Reshaping an antibody against a small bacterial protein, one candidate at a time

The target is a DUF4911 domain-containing protein from bacteria, and the binder is an antibody Fv made of a heavy chain (VH) and a light chain (VL).

Target sequence: MPINETKIYHIKVIRNDISYLRWTIESYDGMAVVSTLDPKAALLEIKVAAGCENIFINLIRSLIQHEHIQIDLGCNIL

Starting binder, VH then VL: VH: QVQLVQSGAEVKKPGSSVKVSCKASGGSFLFFPVSWVRQAPGQGLEWMGGILLFLETINYAQKFQGRVTITADESSAYMELSSLRSEDTAVYYCATGPWLGGRSLIDYWGQGTLVTVSS VL: DIQMTQSPSTLSASVGDRVTITCRASQNVNDWLAWYQQKPGKAPNLLIYKASNLRTGVPSRFSGSGSGTEFTLTISSLQPDDLATYYCQQFNSLPTFGQGTKVEVK

Both the structures and the binding outcomes described here are computed from modelled complexes of target and binder, not measured. Residues are numbered sequentially along each chain, so the numbers will not match standard antibody schemes.

The antibody sits on a mostly greasy patch of the target. One side is a helix carrying Phe56, Ile57, Ile60, Arg61 and Ile64. Beside it are Tyr9 on a strand and the target's C-terminal stretch, from Gln70 to the final residue, Leu78. Arg61 and Asp72 supply charge among the apolar side chains. In the starting model, VH does most of the work: Phe31 and Phe54 lie against the helix side, while the CDR-H3 loop follows the C-terminal stretch. VL reaches Leu78 through Tyr49 and Thr56. Each candidate below is built on the template, meaning the best design so far, and replaces it only if it is predicted to bind better.

1. The first edit is VH Leu30 to Arg, in CDR-H1. Against the target, this variant is predicted to perform on par with the template, which stays as it was. Leu30 rests on the target's Ile57. Arg30 keeps that contact and adds a salt bridge with the target's Glu53, while VL Arg55 gains a hydrogen bond to the backbone of Ile77. The extra charge pairing does not show up as a gain, perhaps because holding a charged side chain beside an isoleucine has a cost of its own.

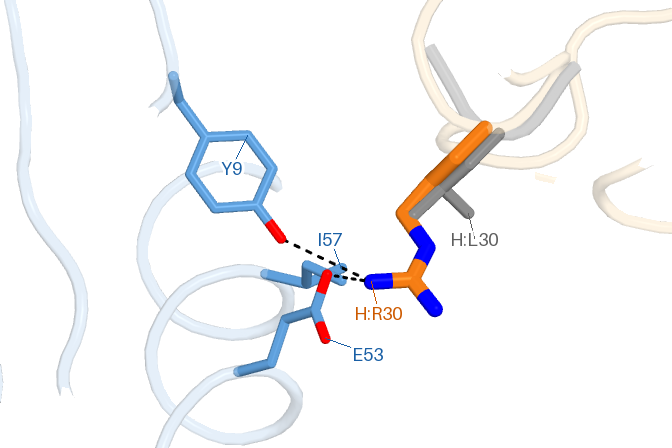
Close-up of VH Leu30 to Arg, with the old side chain in gray, the new one in orange, and target residues Tyr9, Glu53 and Ile57 in blue. In every panel, a dashed line is a polar contact in that particular model; the discussion ignores those that don't recur across predictions.

2. Next comes VL Tyr49 to Phe, a framework position. The predicted affinity shows no departure from the template, so the edit is not carried forward. Tyr49 lies against the target's Leu78, and Phe49 does the same. The edit removes only a hydroxyl group, and the likely reading is that the aromatic ring matters here more than the hydroxyl does.

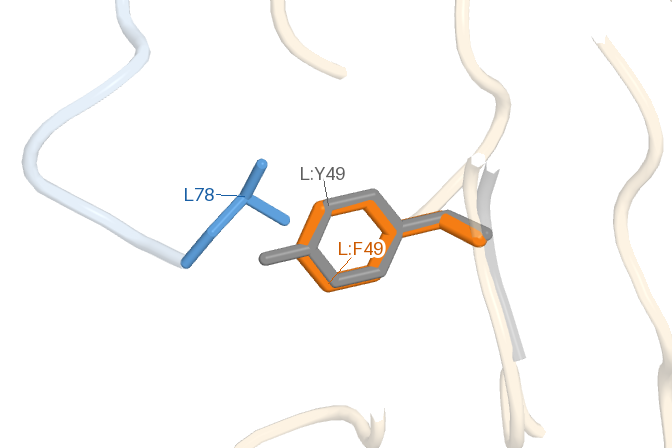
Close-up of VL Tyr49 to Phe beside target residue Leu78.

3. This candidate combines three VH edits: Phe31 to Met in CDR-H1, and Leu100 to Pro and Gly101 to Arg in CDR-H3. Together they are predicted to be strongly detrimental to binding, and the template stands. In the template, Phe31 touches the target's Tyr9 and Leu73, Leu100 touches Asp72 and Cys75, and the backbone of Gly101 hydrogen-bonds to Asp72. The model places none of the three replacements reliably, so there are no new contacts to interpret, and the trial cannot say which edit does the damage.

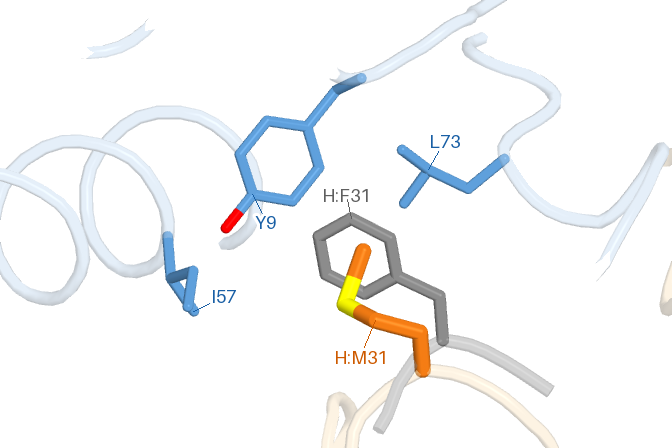
Close-up of VH Phe31 to Met near target residues Tyr9, Ile57 and Leu73.

4. Three more VH edits arrive together: Phe32 to Leu, Phe54 to Tyr and Tyr108 to His. The combination is predicted to hurt binding, and the template is kept. Phe54, in CDR-H2, spans the target's Ile57, Ile60, Arg61, Ile64 and Leu73; Tyr54 holds on to only Ile64 and Leu73, plus the backbone hydrogen bond to Arg61. Leu32 has just a faint contact with Gly74, where Phe32 sat firmly, and His108 still meets Ile77. New contacts appear elsewhere, including Phe31 on Phe56, but they do not make up the difference. Lost apolar contact is a plausible cause, though the edits are not separated.

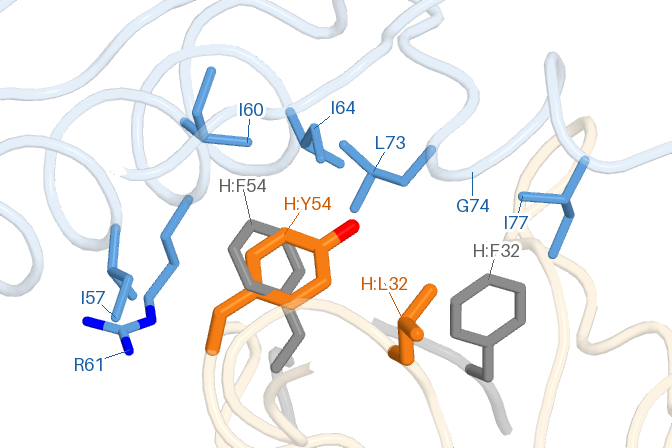
Close-up of VH Phe54 to Tyr and Phe32 to Leu, with target residues Ile57, Ile60, Arg61, Ile64, Leu73, Gly74 and Ile77.

5. Here VH Gly101 becomes Ala, at the CDR-H3 position that faces Asp72. With Ala101 in place, the binder is expected to match the template, which does not change. The backbone hydrogen bond to the target's Asp72 survives, and the new methyl group touches Gln70. One small apolar group seems to fit without disturbing the loop, and without adding much.

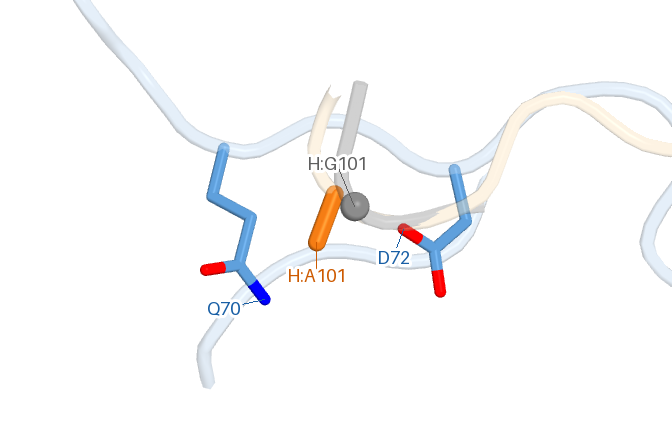
Close-up of VH Gly101 to Ala near target residues Gln70 and Asp72.

6. The single edit is VH Phe31 to Leu, in CDR-H1. Against the target, this variant is predicted to perform far better than the template, and it becomes the new one. Phe31 met Tyr9 and Leu73; Leu31 keeps both and adds Ile57 on the helix. VH Leu55 also gains contact with Arg61, and VL Arg55 now hydrogen-bonds to the backbone of Ile77. A smaller, more flexible apolar side chain probably settles better among these neighbors than a rigid ring.

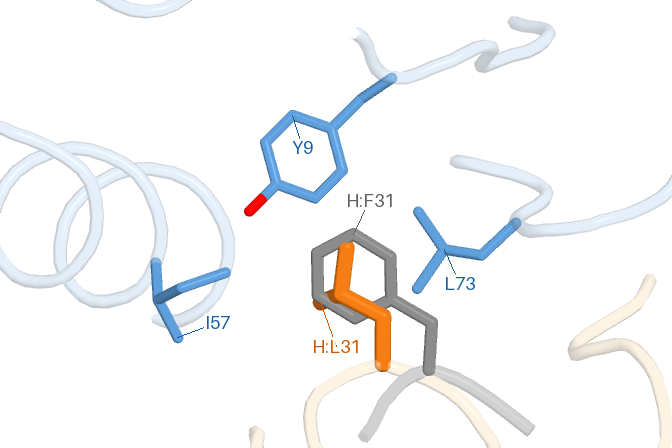
Close-up of VH Phe31 to Leu with target residues Tyr9, Ile57 and Leu73.

7. On the Leu31 template, VH Gly101 is changed to Arg. The predicted affinity shows a large decline, and the edit is dropped. The contacts alone would suggest the opposite: Arg101 forms a salt bridge with the target's Asp72, keeps the backbone hydrogen bond there, and gains contacts with Gln70 and Ile71. Meanwhile Leu31 loses Leu73 and Leu100 loses Cys75. One inference is that so large a side chain, in place of glycine, disturbs its surroundings more than its charge repays. The same edit was part of the trio in trial 3, and may account for much of that result.

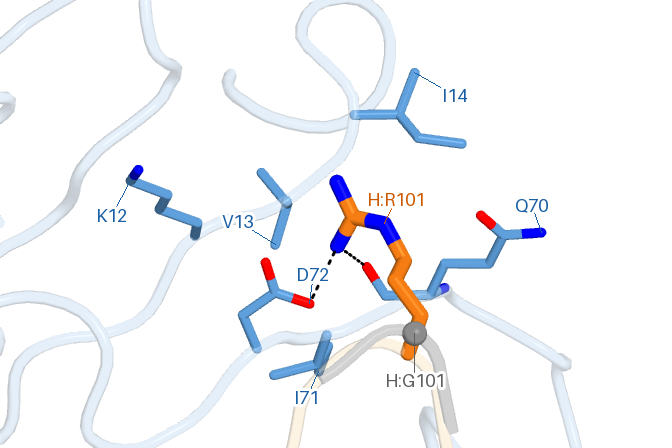
Close-up of VH Gly101 to Arg with target residues Lys12, Val13, Ile14, Gln70, Ile71 and Asp72.

8. Three VH edits come next: Leu53 to Gly and Phe54 to Thr in CDR-H2, and Leu105 to Ile in CDR-H3. As a set they are likely very detrimental to binding the target, and the template remains. Residue 53 only grazes Arg61 before and after. Phe54 had rested on Ile64 and Leu73; Thr54 reaches Arg61 instead, keeping the backbone hydrogen bond to it. Ile105 has a weaker hold on Leu78 than Leu105 did, and Leu100 loses Cys75. Swapping a large aromatic for a small polar residue on a greasy surface is a likely contributor, but the trial does not isolate it.

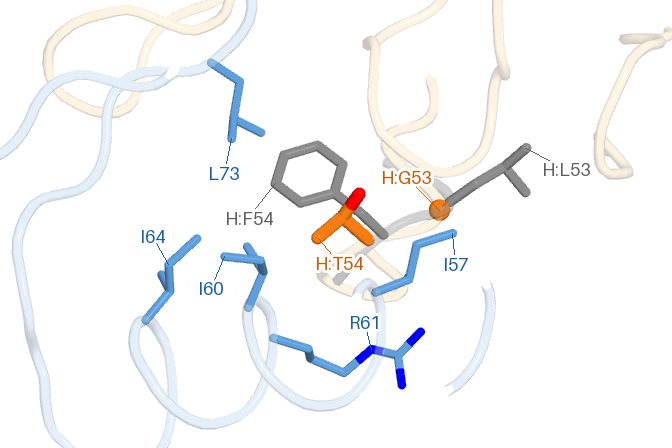
Close-up of VH Phe54 to Thr and Leu53 to Gly with target residues Ile57, Ile60, Arg61, Ile64 and Leu73.

9. This pair spans both chains: VH Tyr108 to Phe and VL Tyr49 to Pro. The change is predicted to hurt binding, and the template is retained. Phe108 still touches the target's Ile77, and Pro49 still touches Leu78. What disappears is nearby: the side-chain hydrogen bonds from VL Arg55 and Thr56 to the backbones of Ile77 and Leu78. Tyr49 to Phe was neutral earlier, so losing the aromatic ring to a rigid proline is one suspect, though the pair is not split.

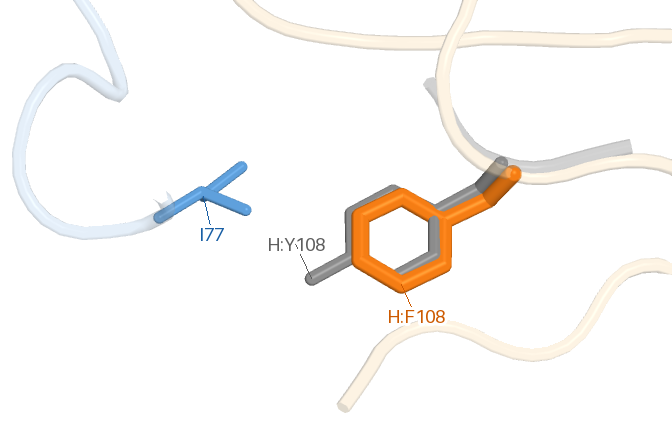
Close-up of VH Tyr108 to Phe beside target residue Ile77.

10. The edits are VH Leu100 to Ile, VH Leu105 to Trp and VL Arg55 to Trp. With all three in place, the binder is predicted to underperform the template by a wide margin, so nothing carries over. Before the edits, Leu100 met Asp72 and Cys75, Leu105 met Leu78, and Arg55 met Leu78 and hydrogen-bonded to the backbone of Ile77. Afterwards the model gives no dependable position for any of the new side chains. Two bulky tryptophans may be hard to accommodate here, but the contacts cannot confirm that.

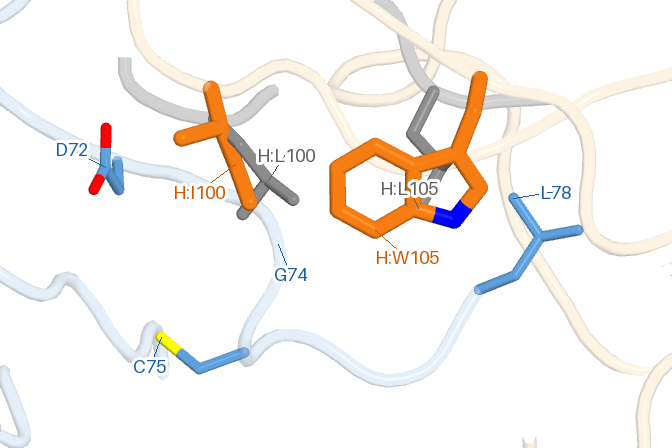
Close-up of VH Leu100 to Ile and Leu105 to Trp with target residues Asp72, Gly74, Cys75 and Leu78.

11. VH Phe54 to Leu is tried by itself. Against the target, this variant is predicted to perform on par with the template, which keeps Phe54. Leu54 exchanges Ile64 and Leu73 for Ile60 and Arg61, and the backbone hydrogen bond to Arg61 persists. Leu31 loses Leu73 and Leu100 loses Cys75. Leucine is still a sizeable apolar side chain, which may be why the exchange roughly balances.

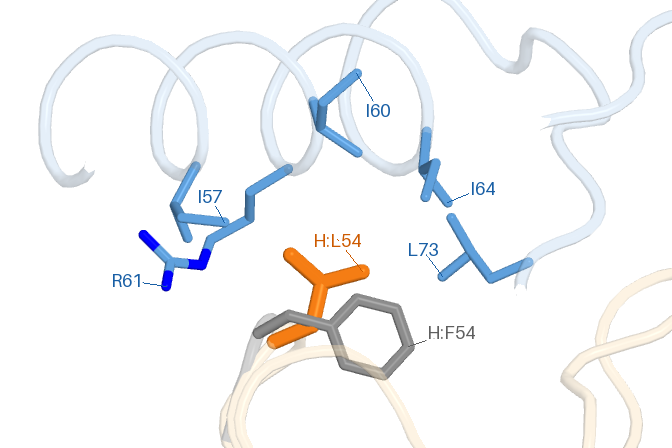
Close-up of VH Phe54 to Leu with target residues Ile57, Ile60, Arg61, Ile64 and Leu73.

12. Three VH edits are combined: Leu31 to Met, Leu53 to Pro and Asp107 to Val. The predicted affinity improves on the template, and all three are carried forward. Met31 keeps Tyr9, Ile57 and Leu73 and adds Ile60. Pro53 grazes Arg61 much as Leu53 did. Asp107 hardly met the target, whereas Val107 rests on Ile77, and Pro98 now touches Ile77 too. The hydrogen bond from VL Arg55 is lost. Replacing a charged residue with an apolar one beside Ile77 makes chemical sense, but the credit belongs to the group.

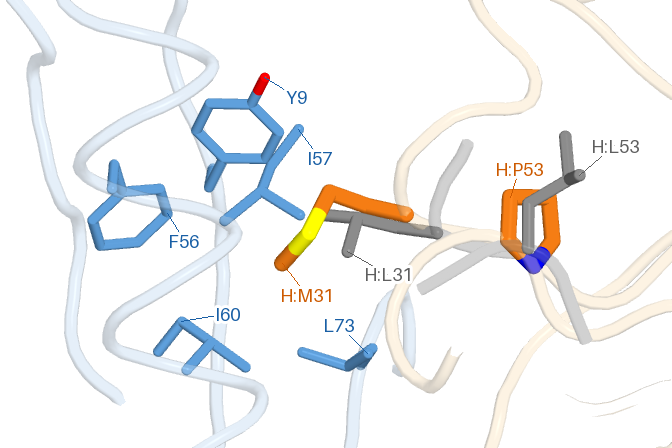
Close-up of VH Leu31 to Met and Leu53 to Pro with target residues Tyr9, Phe56, Ile57, Ile60 and Leu73.

13. The next pair is VH Pro98 to Ala, in CDR-H3, and VL Arg55 to Lys, in CDR-L2. Together they are likely beneficial for binding the target, and both join the template. Ala98 keeps Gly74 but gives up Ile77 and Leu78. On the other chain, Lys55 hydrogen-bonds to the backbone of Ile77, where Arg55 had no lasting contact in the previous template. VH Phe32 also gains Leu73. The recovered hydrogen bond may outweigh the contacts lost at position 98, though the two edits are not tested apart.

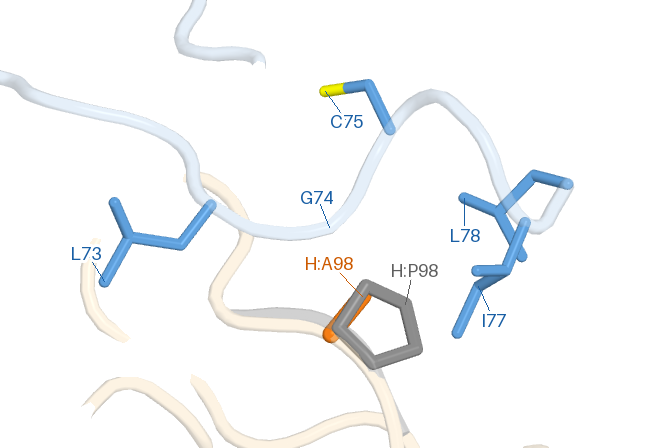
Close-up of VH Pro98 to Ala with target residues Leu73, Gly74, Cys75, Ile77 and Leu78.

14. Three VH edits follow: Ser28 to Thr, Phe54 to Leu and Leu100 to Ile. The combined change is predicted to hurt binding, and the template holds. Position 28 has no lasting contact either way. Leu54 swaps Ile64 and Leu73 for Ile57, Ile60 and Arg61, and Ile100 keeps Asp72 but loses Leu78. Around them, Met31 loses Ile60, Leu55 loses Arg61, and the salt bridge between VH Glu56 and the target's Arg61 is gone. Losing that charge pair is a reasonable partial explanation.

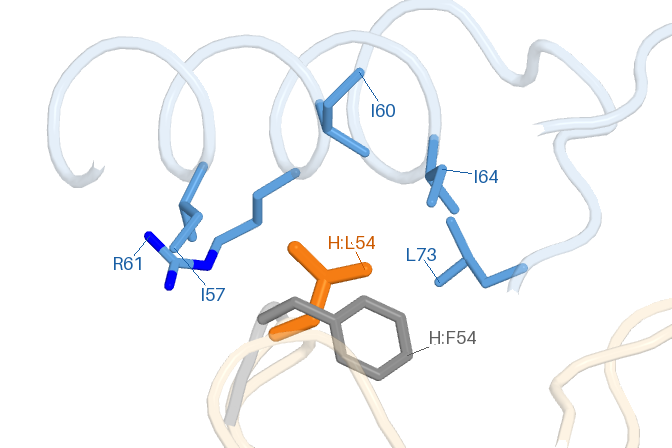
Close-up of VH Phe54 to Leu in this template, with target residues Ile57, Ile60, Arg61, Ile64 and Leu73.

15. This candidate brings leucine to three VH positions: Met31, Phe32 and Phe54 all become Leu. With these in place, the binder is predicted to underperform the template, which is unchanged. Leu31 keeps Tyr9 and Ile57 but loses Ile60 and Leu73; Leu32 keeps Leu73 but loses Gly74; Leu54 again trades Ile64 and Leu73 for Ile60 and Arg61. The Glu56 salt bridge to Arg61 vanishes here as well. Less apolar reach and a lost charge pair both fit the result, with no way to rank them.

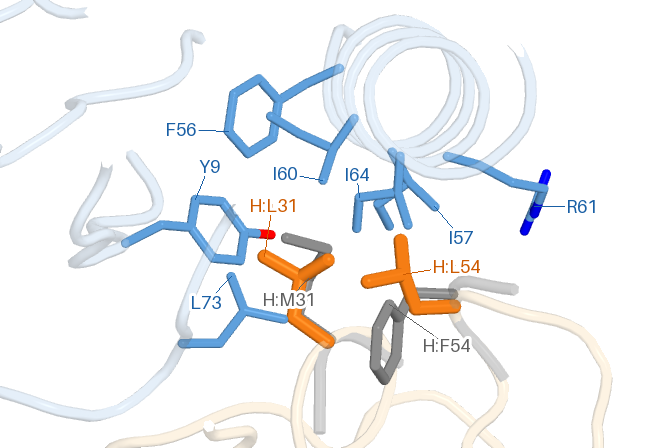
Close-up of VH Phe54 to Leu and Met31 to Leu with target residues Tyr9, Phe56, Ile57, Ile60, Arg61, Ile64 and Leu73.

16. Two edits at the edge of the site are paired: VH Pro53 to Thr and VL Leu54 to Phe. Against the target, the variant is predicted to perform on par with the template, so neither is adopted. Residue 53 only skims Arg61 and VL residue 54 only skims Leu78, before and after alike. Side chains with so little contact probably have little influence.

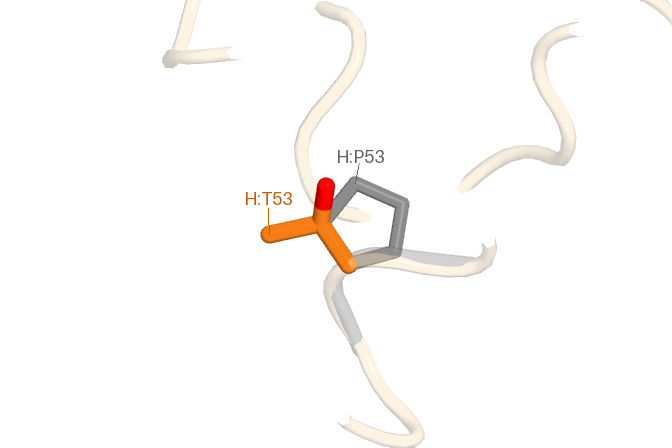
Close-up of VH Pro53 to Thr, with no target residue close enough to be drawn.

17. The edit is VH Met31 to Trp. The predicted affinity declines from the template, and Met31 stays. Trp31 keeps Tyr9 and Leu73 and picks up Ile11 and Phe56, but gives up Ile57 and Ile60. Phe54 moves onto those two isoleucines, while Phe32 loses Leu73 and Glu56 loses its salt bridge with Arg61. The large, rigid ring system finds partners of its own, seemingly at its neighbors' expense.

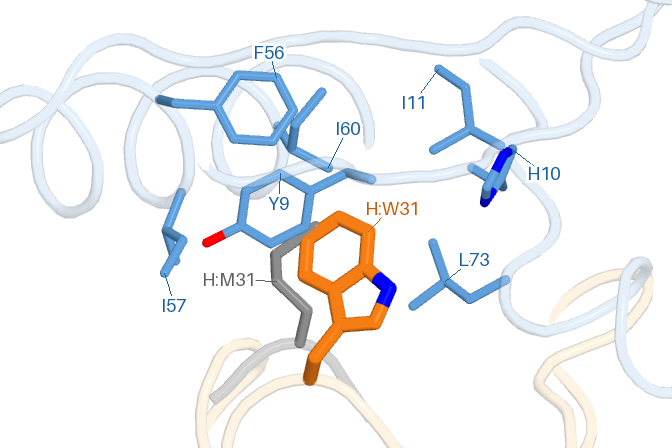
Close-up of VH Met31 to Trp with target residues Tyr9, His10, Ile11, Phe56, Ile57, Ile60 and Leu73.

The best design is therefore the template from trial 13. Relative to the start it carries VH Phe31 to Met, Leu53 to Pro, Pro98 to Ala and Asp107 to Val, plus VL Arg55 to Lys, and it is predicted to bind far better than the starting antibody.

Final binder, VH then VL: VH: QVQLVQSGAEVKKPGSSVKVSCKASGGSFLMFPVSWVRQAPGQGLEWMGGILPFLETINYAQKFQGRVTITADESSAYMELSSLRSEDTAVYYCATGAWLGGRSLIVYWGQGTLVTVSS VL: DIQMTQSPSTLSASVGDRVTITCRASQNVNDWLAWYQQKPGKAPNLLIYKASNLKTGVPSRFSGSGSGTEFTLTISSLQPDDLATYYCQQFNSLPTFGQGTKVEVK

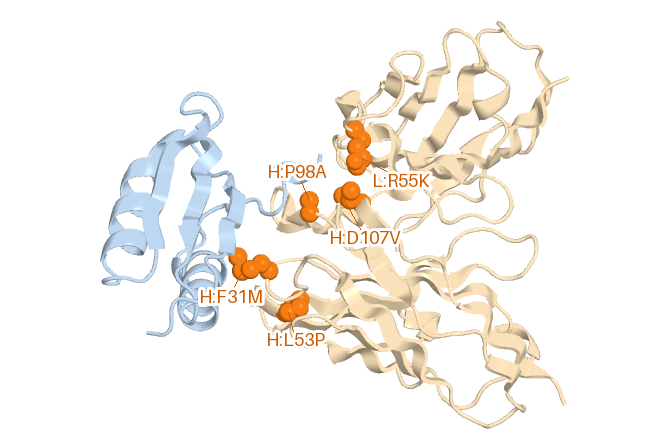
The whole final complex, with the target in pale blue, the binder in pale orange, and the side chains that differ from the start shown as orange spheres.

What does this target want from a binder? The predictions favor a flexible, medium-sized apolar side chain at VH 31, set among Tyr9, Ile57, Ile60 and Leu73. Leucine clearly beats phenylalanine there, methionine belongs to an improving group, and tryptophan falls short. VH 54 favors a large apolar residue: phenylalanine and leucine rank alike when swapped alone, while tyrosine and threonine appear only in losing groups. Keeping Phe32 looks prudent, since leucine there also appears only in losing groups.

Arg61 favors a negative partner. Glu56 was never edited, but its salt bridge disappears in several weaker candidates, so edits nearby should leave it undisturbed.

In CDR-H3, position 101 needs to stay small. Glycine and alanine rank alike, and arginine is strongly disfavored despite its salt bridge to Asp72. Leucine at 100 and 105 is the safer choice, as their replacements appear only in losing groups. Near Ile77, an apolar Val107 is promising, as is a small Ala98, though both come from combined edits.

On VL, position 49 accepts tyrosine or phenylalanine, while proline there is suspect. A lysine at 55 that can hydrogen-bond to the backbone of Ile77 looks useful, again with shared credit. VH 53 seems to matter little as proline or threonine. Above all, the predictions favor apolar side chains that fit this patch without crowding their neighbors, and they caution against counting a new contact as a gain before checking what it displaces.